The target is the S100/CaBP-9k-type calcium binding subdomain domain-containing protein of Oryzias melastigma.

Target sequence: MVELSSLEKAINSVVTQFHSAAGGGSTMNSSQFKDMLSKELPLLGKTVESEDGMAKVMQQMGVKSGENISFENFWKLFNNQAVELFKTMYKEKSPKCNCLLQ

Starting minibinder sequence: GLSKKEEFREAIEEAKEAIKEVEKEAKEEGIDEKIVEQYKISIIFFLFQEAIELIKNASKEEAEEIKEEFLDAAEEIVGGENIREILKRLFQ

This is the structural model for those sequences.
């Protein structure tokens, strides 16, 4: 029986949702991004309904004005949240991987 | 210093070590597996980002090598061959 593990399901969900939101392309526009957020990250979805909120989120992802969102841009939202959660749980028992601390 | 490819391989080893430590801490302190999973997901996608940057400037042979190194690392971190097929989709 071929079943995806919990971690495989989580990763597959992120990958699949990005490709679906991007319409099969390699990037999303802001409208596709809003739609994806409303399904996957509803609190952030509310934030990006305003122009100011969208601009802040795009800046956090490193997306310049008028540019589309790559998968690399998108994962930064996910990464920052995971790192902050881990730090909060362990009070300075930060990840050893320097790539995540930055 | 190290070439970018050597830095990538070093990042893979750091990631594996960091994950071992996080898993150990989570077991010892009774921490929710979902938090460990989120941490692993972040590492996988960070390594993907590094791989993509290297591939942009690589020959076809180097690009395949970098892709395989990433996929191998992801398979070790996550387990099972399903993850390799899932992540291959990011390289389209």
């Amino acid at each position: 029986m071929v079943e995806l593990s919990s971690l495989e399901k989580a990763i597959n969900s992120v990958v699949t949702q990005f490709h679906s939101a991007a319409g099969g392309g390699s990037t999303m526009n802001s409208s596709q991004f809003k739609d994806m957020l409303s399904k996957e990250l509803p609190l952030l979805g509310k934030t990006v309904e305003s122009e100011d909120g969208m601009a802040k989120v795009m800046q956090q992802m490193g997306v310049k004005s008028g540019e589309n969102i790559s998968f690399e841009n998108f994962w930064k939202l996910f990464n920052n949240q995971a790192v902050e959660l881990f730090k909060t749980m362990y009070k300075e028992k930060s990840p050893k991987c320097n790539c995540l601390l930055q | 210093g190290l070439s970018k490819k050597e830095e990538f391989r070093e990042a893979i080893e750091e990631a594996k070590e960091a994950i071992k430590e996080v898993e150990k801490e989570a077991k010892e302190e009774g921490i929710d597996e979902k938090i460990v999973e989120q941490y692993k997901i972040s590492i996988i996608f960070f390594l993907f980002q590094e791989a993509i940057e290297l591939i942009k400037n690589a020959s076809k042979e180097e690009a395949e090598e970098i892709k395989e190194e990433f996929l191998d690392a992801a398979e070790e971190i996550v387990g099972g061959e399903n993850i390799r097929e899932i992540l291959k989709r990011l390289f389209q």

All structures and binding effects described here are predicted by computation, and none has been measured.

Round 1 introduces N82D and L87K into the starting binder, and the pair is predicted to destabilize the complex. N82 lay against target L4 and E8, while L87 grazed target I11. The variant cannot be placed reliably, but an aspartate beside E8 and a lysine beside hydrophobic I11 are both plausible liabilities.

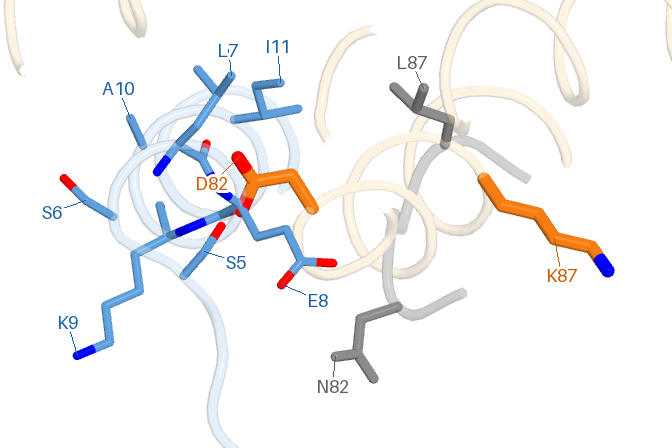
N82D and L87K overlaid on the earlier design's pose near target L7, E8 and I11, with old side chains gray, new ones orange and target residues blue. These views use one predicted model apiece and draw its polar contacts as dashes; the description keeps to bonds found in a majority of the models.

With I43M and V78L, round 2 is predicted to bind more weakly than the starting design. I43 rested on target L100 and V78 on target L7. Both replacements are hydrophobic but longer, so shape may be at fault, although the modelled arrangement is too uncertain to tell.

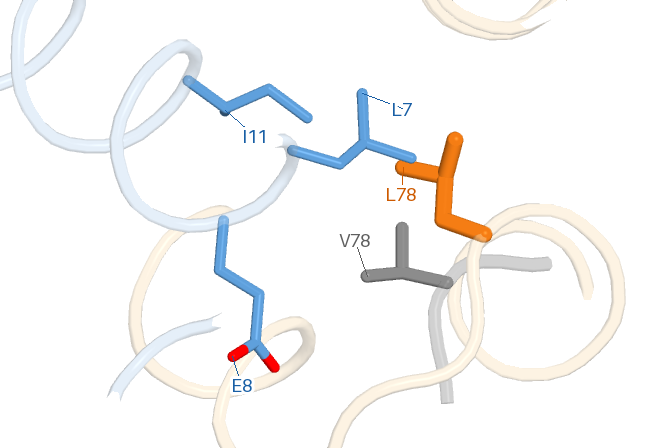
V78L beside target L7, E8 and I11.

Round 3 combines E29K and I41M, which are predicted to stabilize the complex. Where I41 met target L7, I11 and F78, the flexible methionine reaches A10, I11 and V14, perhaps fitting this hydrophobic surface better. E29 only brushed target Y90 and K93, and K29 holds no lasting contact. Either change could contribute, and both carry forward in the best design so far.

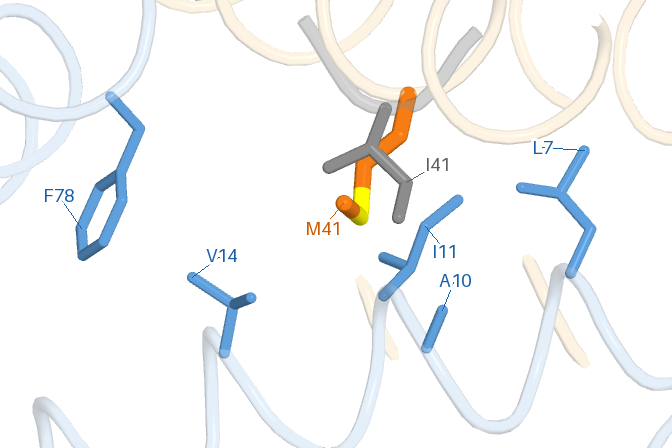
I41M among target L7, A10, I11, V14 and F78.

In round 4, F45Y and L90F are predicted to destabilize the complex severely. F45 sat among target I11, V14, V15, F71 and W75, and L90 shared V15 and F71. Enlarging both neighbors might crowd this patch, but no dependable structure shows it.

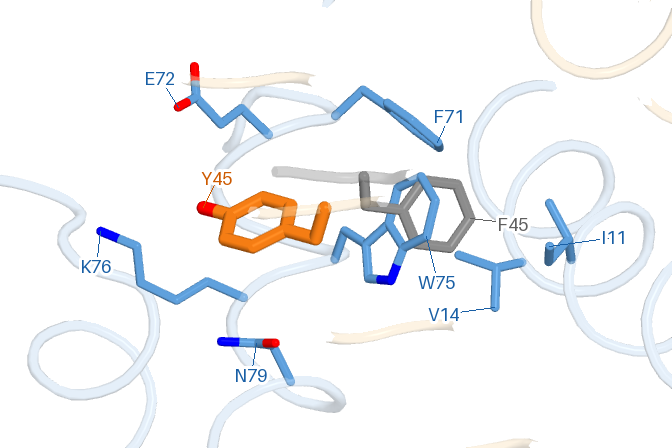
F45Y with target I11, V14, F71 and W75.

Round 5 pairs F45Y with I86E and is predicted to bind far more weakly. I86 lay against target N12, near acidic E8, which might repel a glutamate. The variant's position is unresolved, and the two changes cannot be separated.

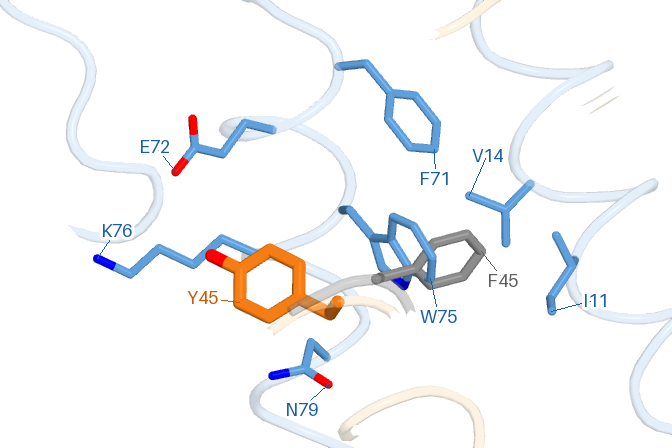
F45Y near target I11, V14, E72 and W75.

S42Y and L90Y, in round 6, are predicted to destabilize the complex greatly. S42 skimmed target W75, A82 and L100, and L90 contacted target V15 and F71. The tyrosines may demand more room than these sites offer, though the model settles on no clear arrangement.

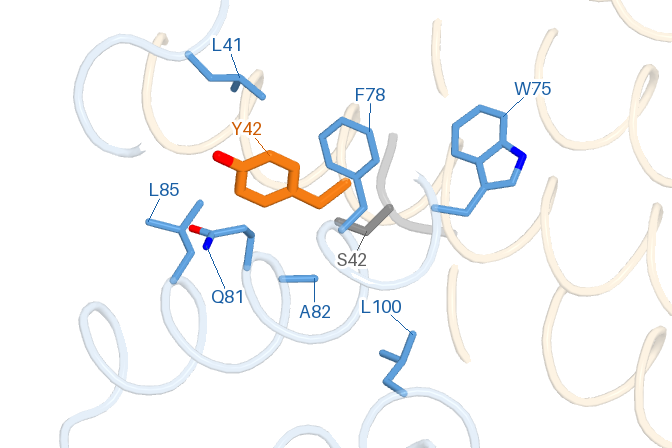
S42Y near target W75, F78, A82 and L100.

Round 7 makes A11K, M41L and E50K, and the variant is predicted to bind more weakly. Binder positions 11 and 50 stay off the interface. L41 keeps target A10 and I11 but trades V14 for F78. Despite some gains elsewhere, binder E37 loses its packing against target S6 and L7, and binder F45 leaves target I11, suggesting a poorer fit along the binder's second helix.

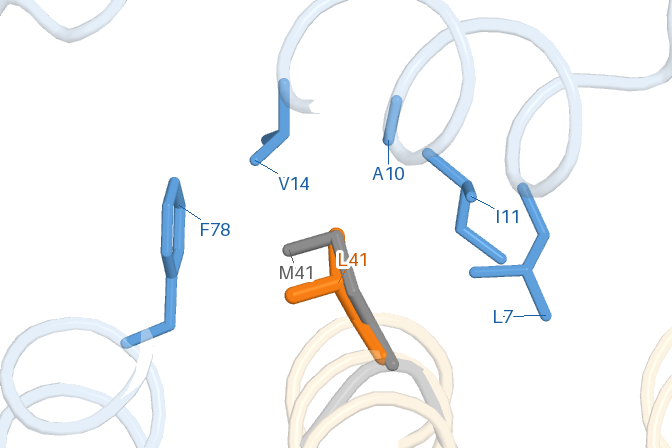
M41L among target L7, A10, I11, V14 and F78.

Round 8 brings together A11K, I19V and F45Y, which are predicted to stabilize the complex. Binder positions 11 and 19 have no stable partner on the target. The binder shifts, and Y45 leaves the hydrophobic site of F45 to lie along target E72, W75, K76 and N79, hydrogen bonding to the E72 backbone. Binder A18, V22 and E25 gain contacts with target L100, Y90 and S94, respectively. Given rounds 4 and 5, the value of tyrosine apparently depends on the accompanying changes. All three changes are kept.

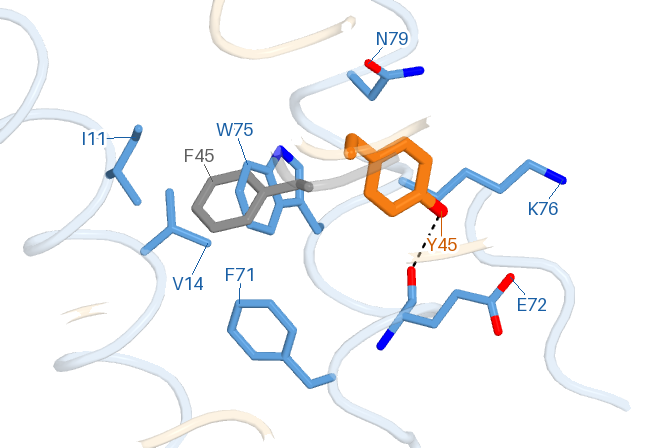
F45Y with target E72, W75, K76 and N79.

For round 9, K56R and L90F are predicted to leave binding about the same. Position 56 remains away from the target. F90 adds target I11 and W75 to the V15 and F71 contacts of leucine, but the wider coverage brings no net gain. The round 8 design remains the best so far.

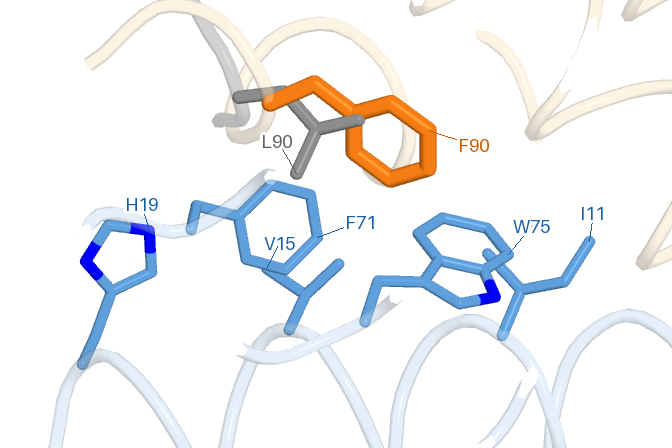
L90F beside target I11, V15, F71 and W75.

With M41F and I52N, round 10 is predicted to bind more tightly. M41 touched target A10, I11 and W75, and the phenylalanine extends this to L7, V14, F78, N79 and A82, apparently filling a largely hydrophobic pocket between two helices. N52 hydrogen bonds to target E72, which isoleucine merely leaned against. Both changes enter the best design so far.

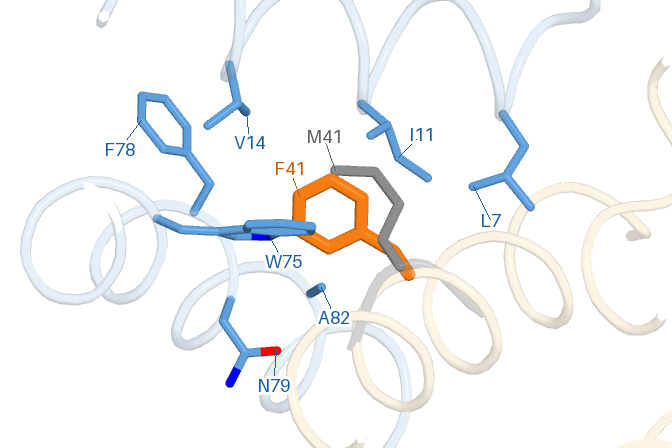
M41F among target L7, I11, V14, W75, F78 and A82.

Round 11 applies E7Q, F41M and L90F, and these are predicted to destabilize the complex sharply. M41 retains only target L7, A10 and I11, while F90 keeps target F71 but loses W75. Binder position 7 makes no persistent contact as either residue.

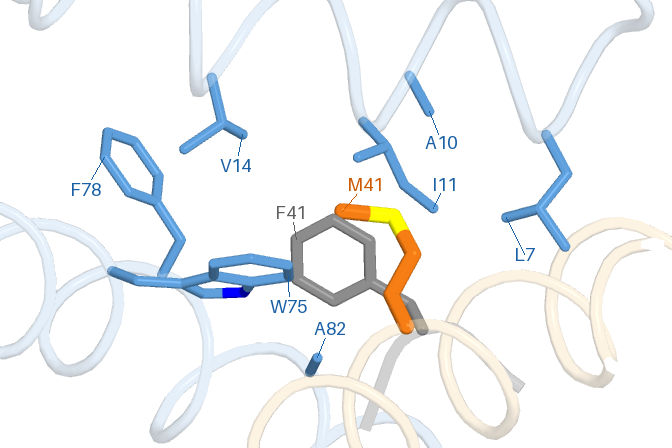
F41M with target L7, A10, I11, W75 and F78.

Round 12 makes only F41M and L90F and is also predicted to bind more weakly than the best design so far. M41 gives up target V14, F78, N79 and A82, whereas F90 adds target V15. Since L90F was tolerated in round 9, losing the F41 ring is the likelier cause. Round 11 differs only by E7Q, and the contacts do not readily explain its larger loss.

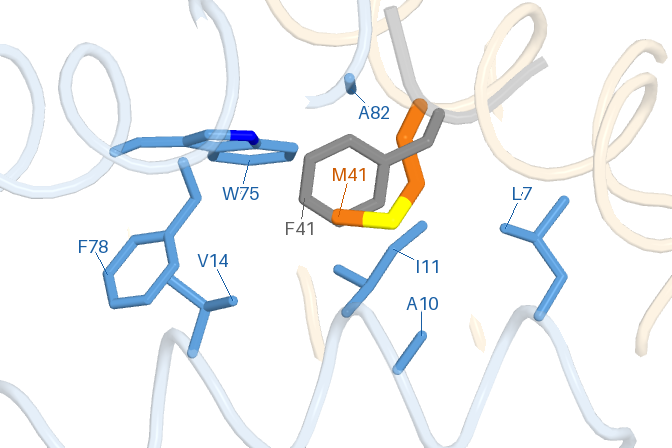
F41M with target V14, W75, F78 and A82.

I83A and R89M, in round 13, are predicted to have little effect on stability. A83 loses target I11 but preserves the backbone hydrogen bond to E8. M89 drops the hydrogen bond to target T16 while keeping V15 and a backbone hydrogen bond to H19. Neither original side chain appears essential, and the changes are not kept.

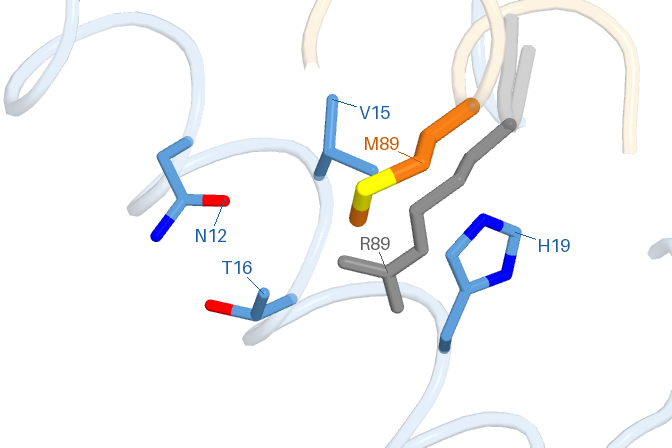
R89M near target V15, T16 and H19.

Round 14 combines N52I, A74G and L90F, with predicted binding essentially unchanged. I52 replaces the hydrogen bond to target E72 with simple contact, position 74 stays clear of the target, and F90 adds target I11 and V15. Unless these effects cancel, the result points to F41 rather than N52 as the main gain of round 10, whose design stays in place.

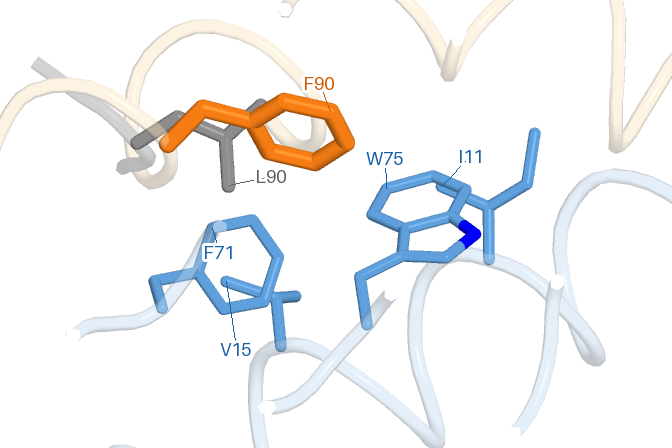
L90F among target I11, V15, F71 and W75.

In round 15, I43Y, Y45K and E81H are predicted to destabilize the complex strongly. I43 contacted target L100, Y45 spanned target E72, W75, K76 and N79, and E81 made a backbone hydrogen bond to target E8. No reliable binding mode emerges. Removing the ring from W75 and putting a positive charge near K76 is one possible cause.

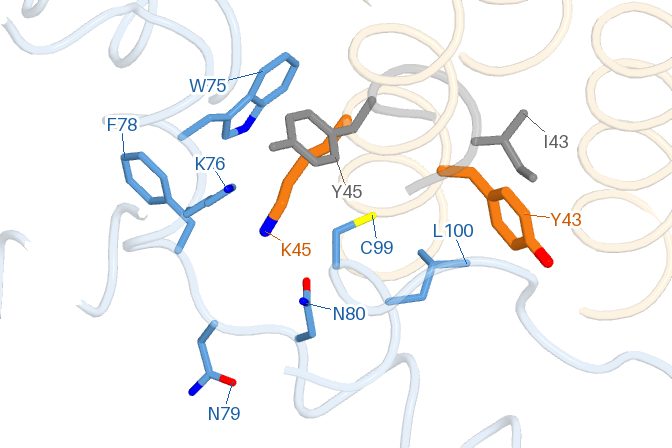
Y45K and I43Y near target W75, K76, N79 and L100.

Round 16, with E14D, E25Q and R89P, is predicted to bind about as tightly as the best design so far and does not replace it. Position 14 still just grazes target L100. Q25 stays against target Y90 but loses the hydrogen bonds to Y90 and S94. P89 abandons target V15 and T16 and only brushes H19. These peripheral interactions therefore seem dispensable.

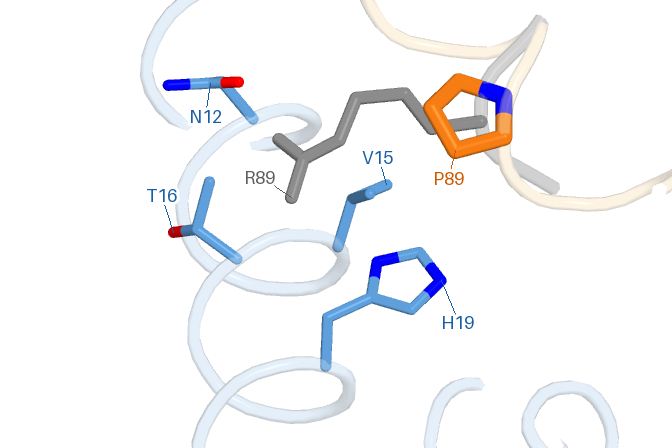
R89P near target V15, T16 and H19.

F41L and F48A, in round 17, are predicted to destabilize the complex profoundly. F41 filled the pocket between target I11 and F78, and F48 covered target F71, E72 and W75. Removing both rings probably strips much of the hydrophobic core from the interface, although the resulting structure is uncertain.

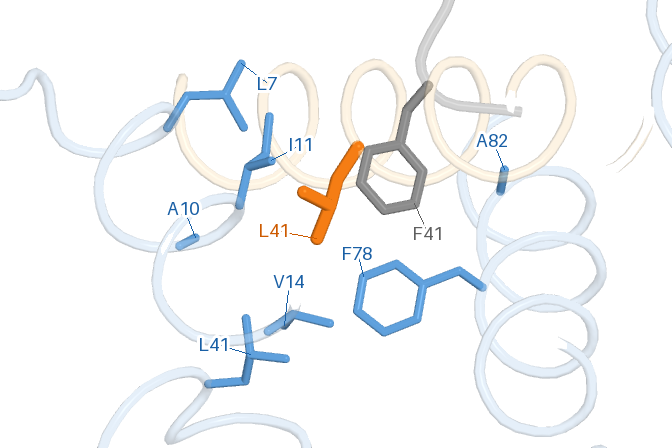
F41L among target L7, I11, V14, F78 and A82.

Round 18 introduces V78Y and E81V, and the variant is predicted to bind much more weakly. V78 contacted only target L7, whereas Y78 also reaches E8 and hydrogen bonds to S5. V81 keeps the backbone hydrogen bond to target E8 and adds V2. However, binder E37 loses target S6 and L7, and F41 loses target V14, so the bulky tyrosine may push the second helix out of place.

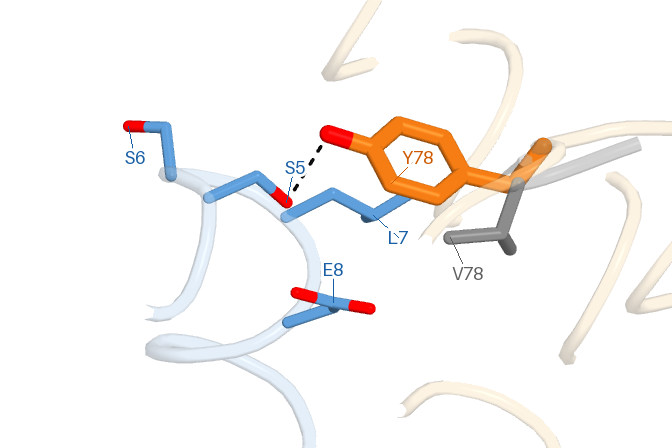
V78Y beside target S5, S6, L7 and E8.

The round 10 design is the best overall and is predicted to bind far more tightly than the start, with a confidently modelled interface. It carries A11K, I19V, E29K, I41F, F45Y and I52N.

Final sequence: GLSKKEEFREKIEEAKEAVKEVEKEAKEKGIDEKIVEQYKFSIIYFLFQEANELIKNASKEEAEEIKEEFLDAAEEIVGGENIREILKRLFQ

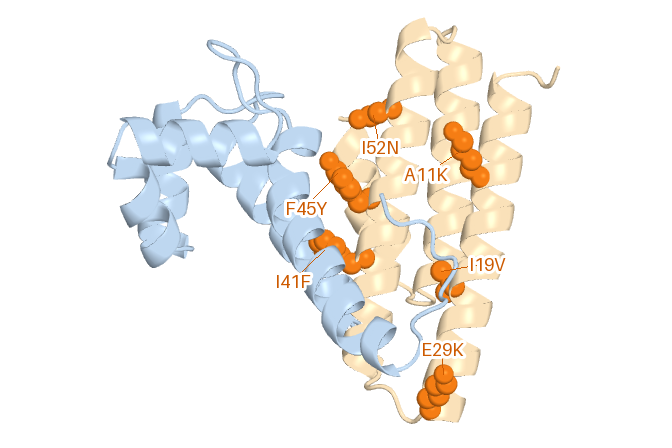
The whole final complex, with the target pale blue, the binder pale orange and side chains that differ from the start as orange spheres.

The predictions favor an aromatic core on the binder's second helix. Position 41 does best as phenylalanine, filling the pocket lined by target L7, I11, V14, W75 and F78. F48 covers target F71 and W75, while Y45, in the shifted arrangement, lies along W75 and hydrogen bonds to the E72 backbone. Around this core, the favored design keeps aliphatic side chains: V22 and I35 at target F86 and Y90, I43 at L100, V78 at L7, and I86 at I11. Position 90 tolerates leucine or phenylalanine once that arrangement is established, and positions 25, 52, 83 and 89 appear permissive.

The predictions disfavor smaller side chains at binder positions 41 and 48, bulkier ones at 42, 43 and 78, and new charges at 45, 82, 86 and 87, although each was tested only alongside other changes. Extra contacts at the edge appear to offer little if they disturb the core.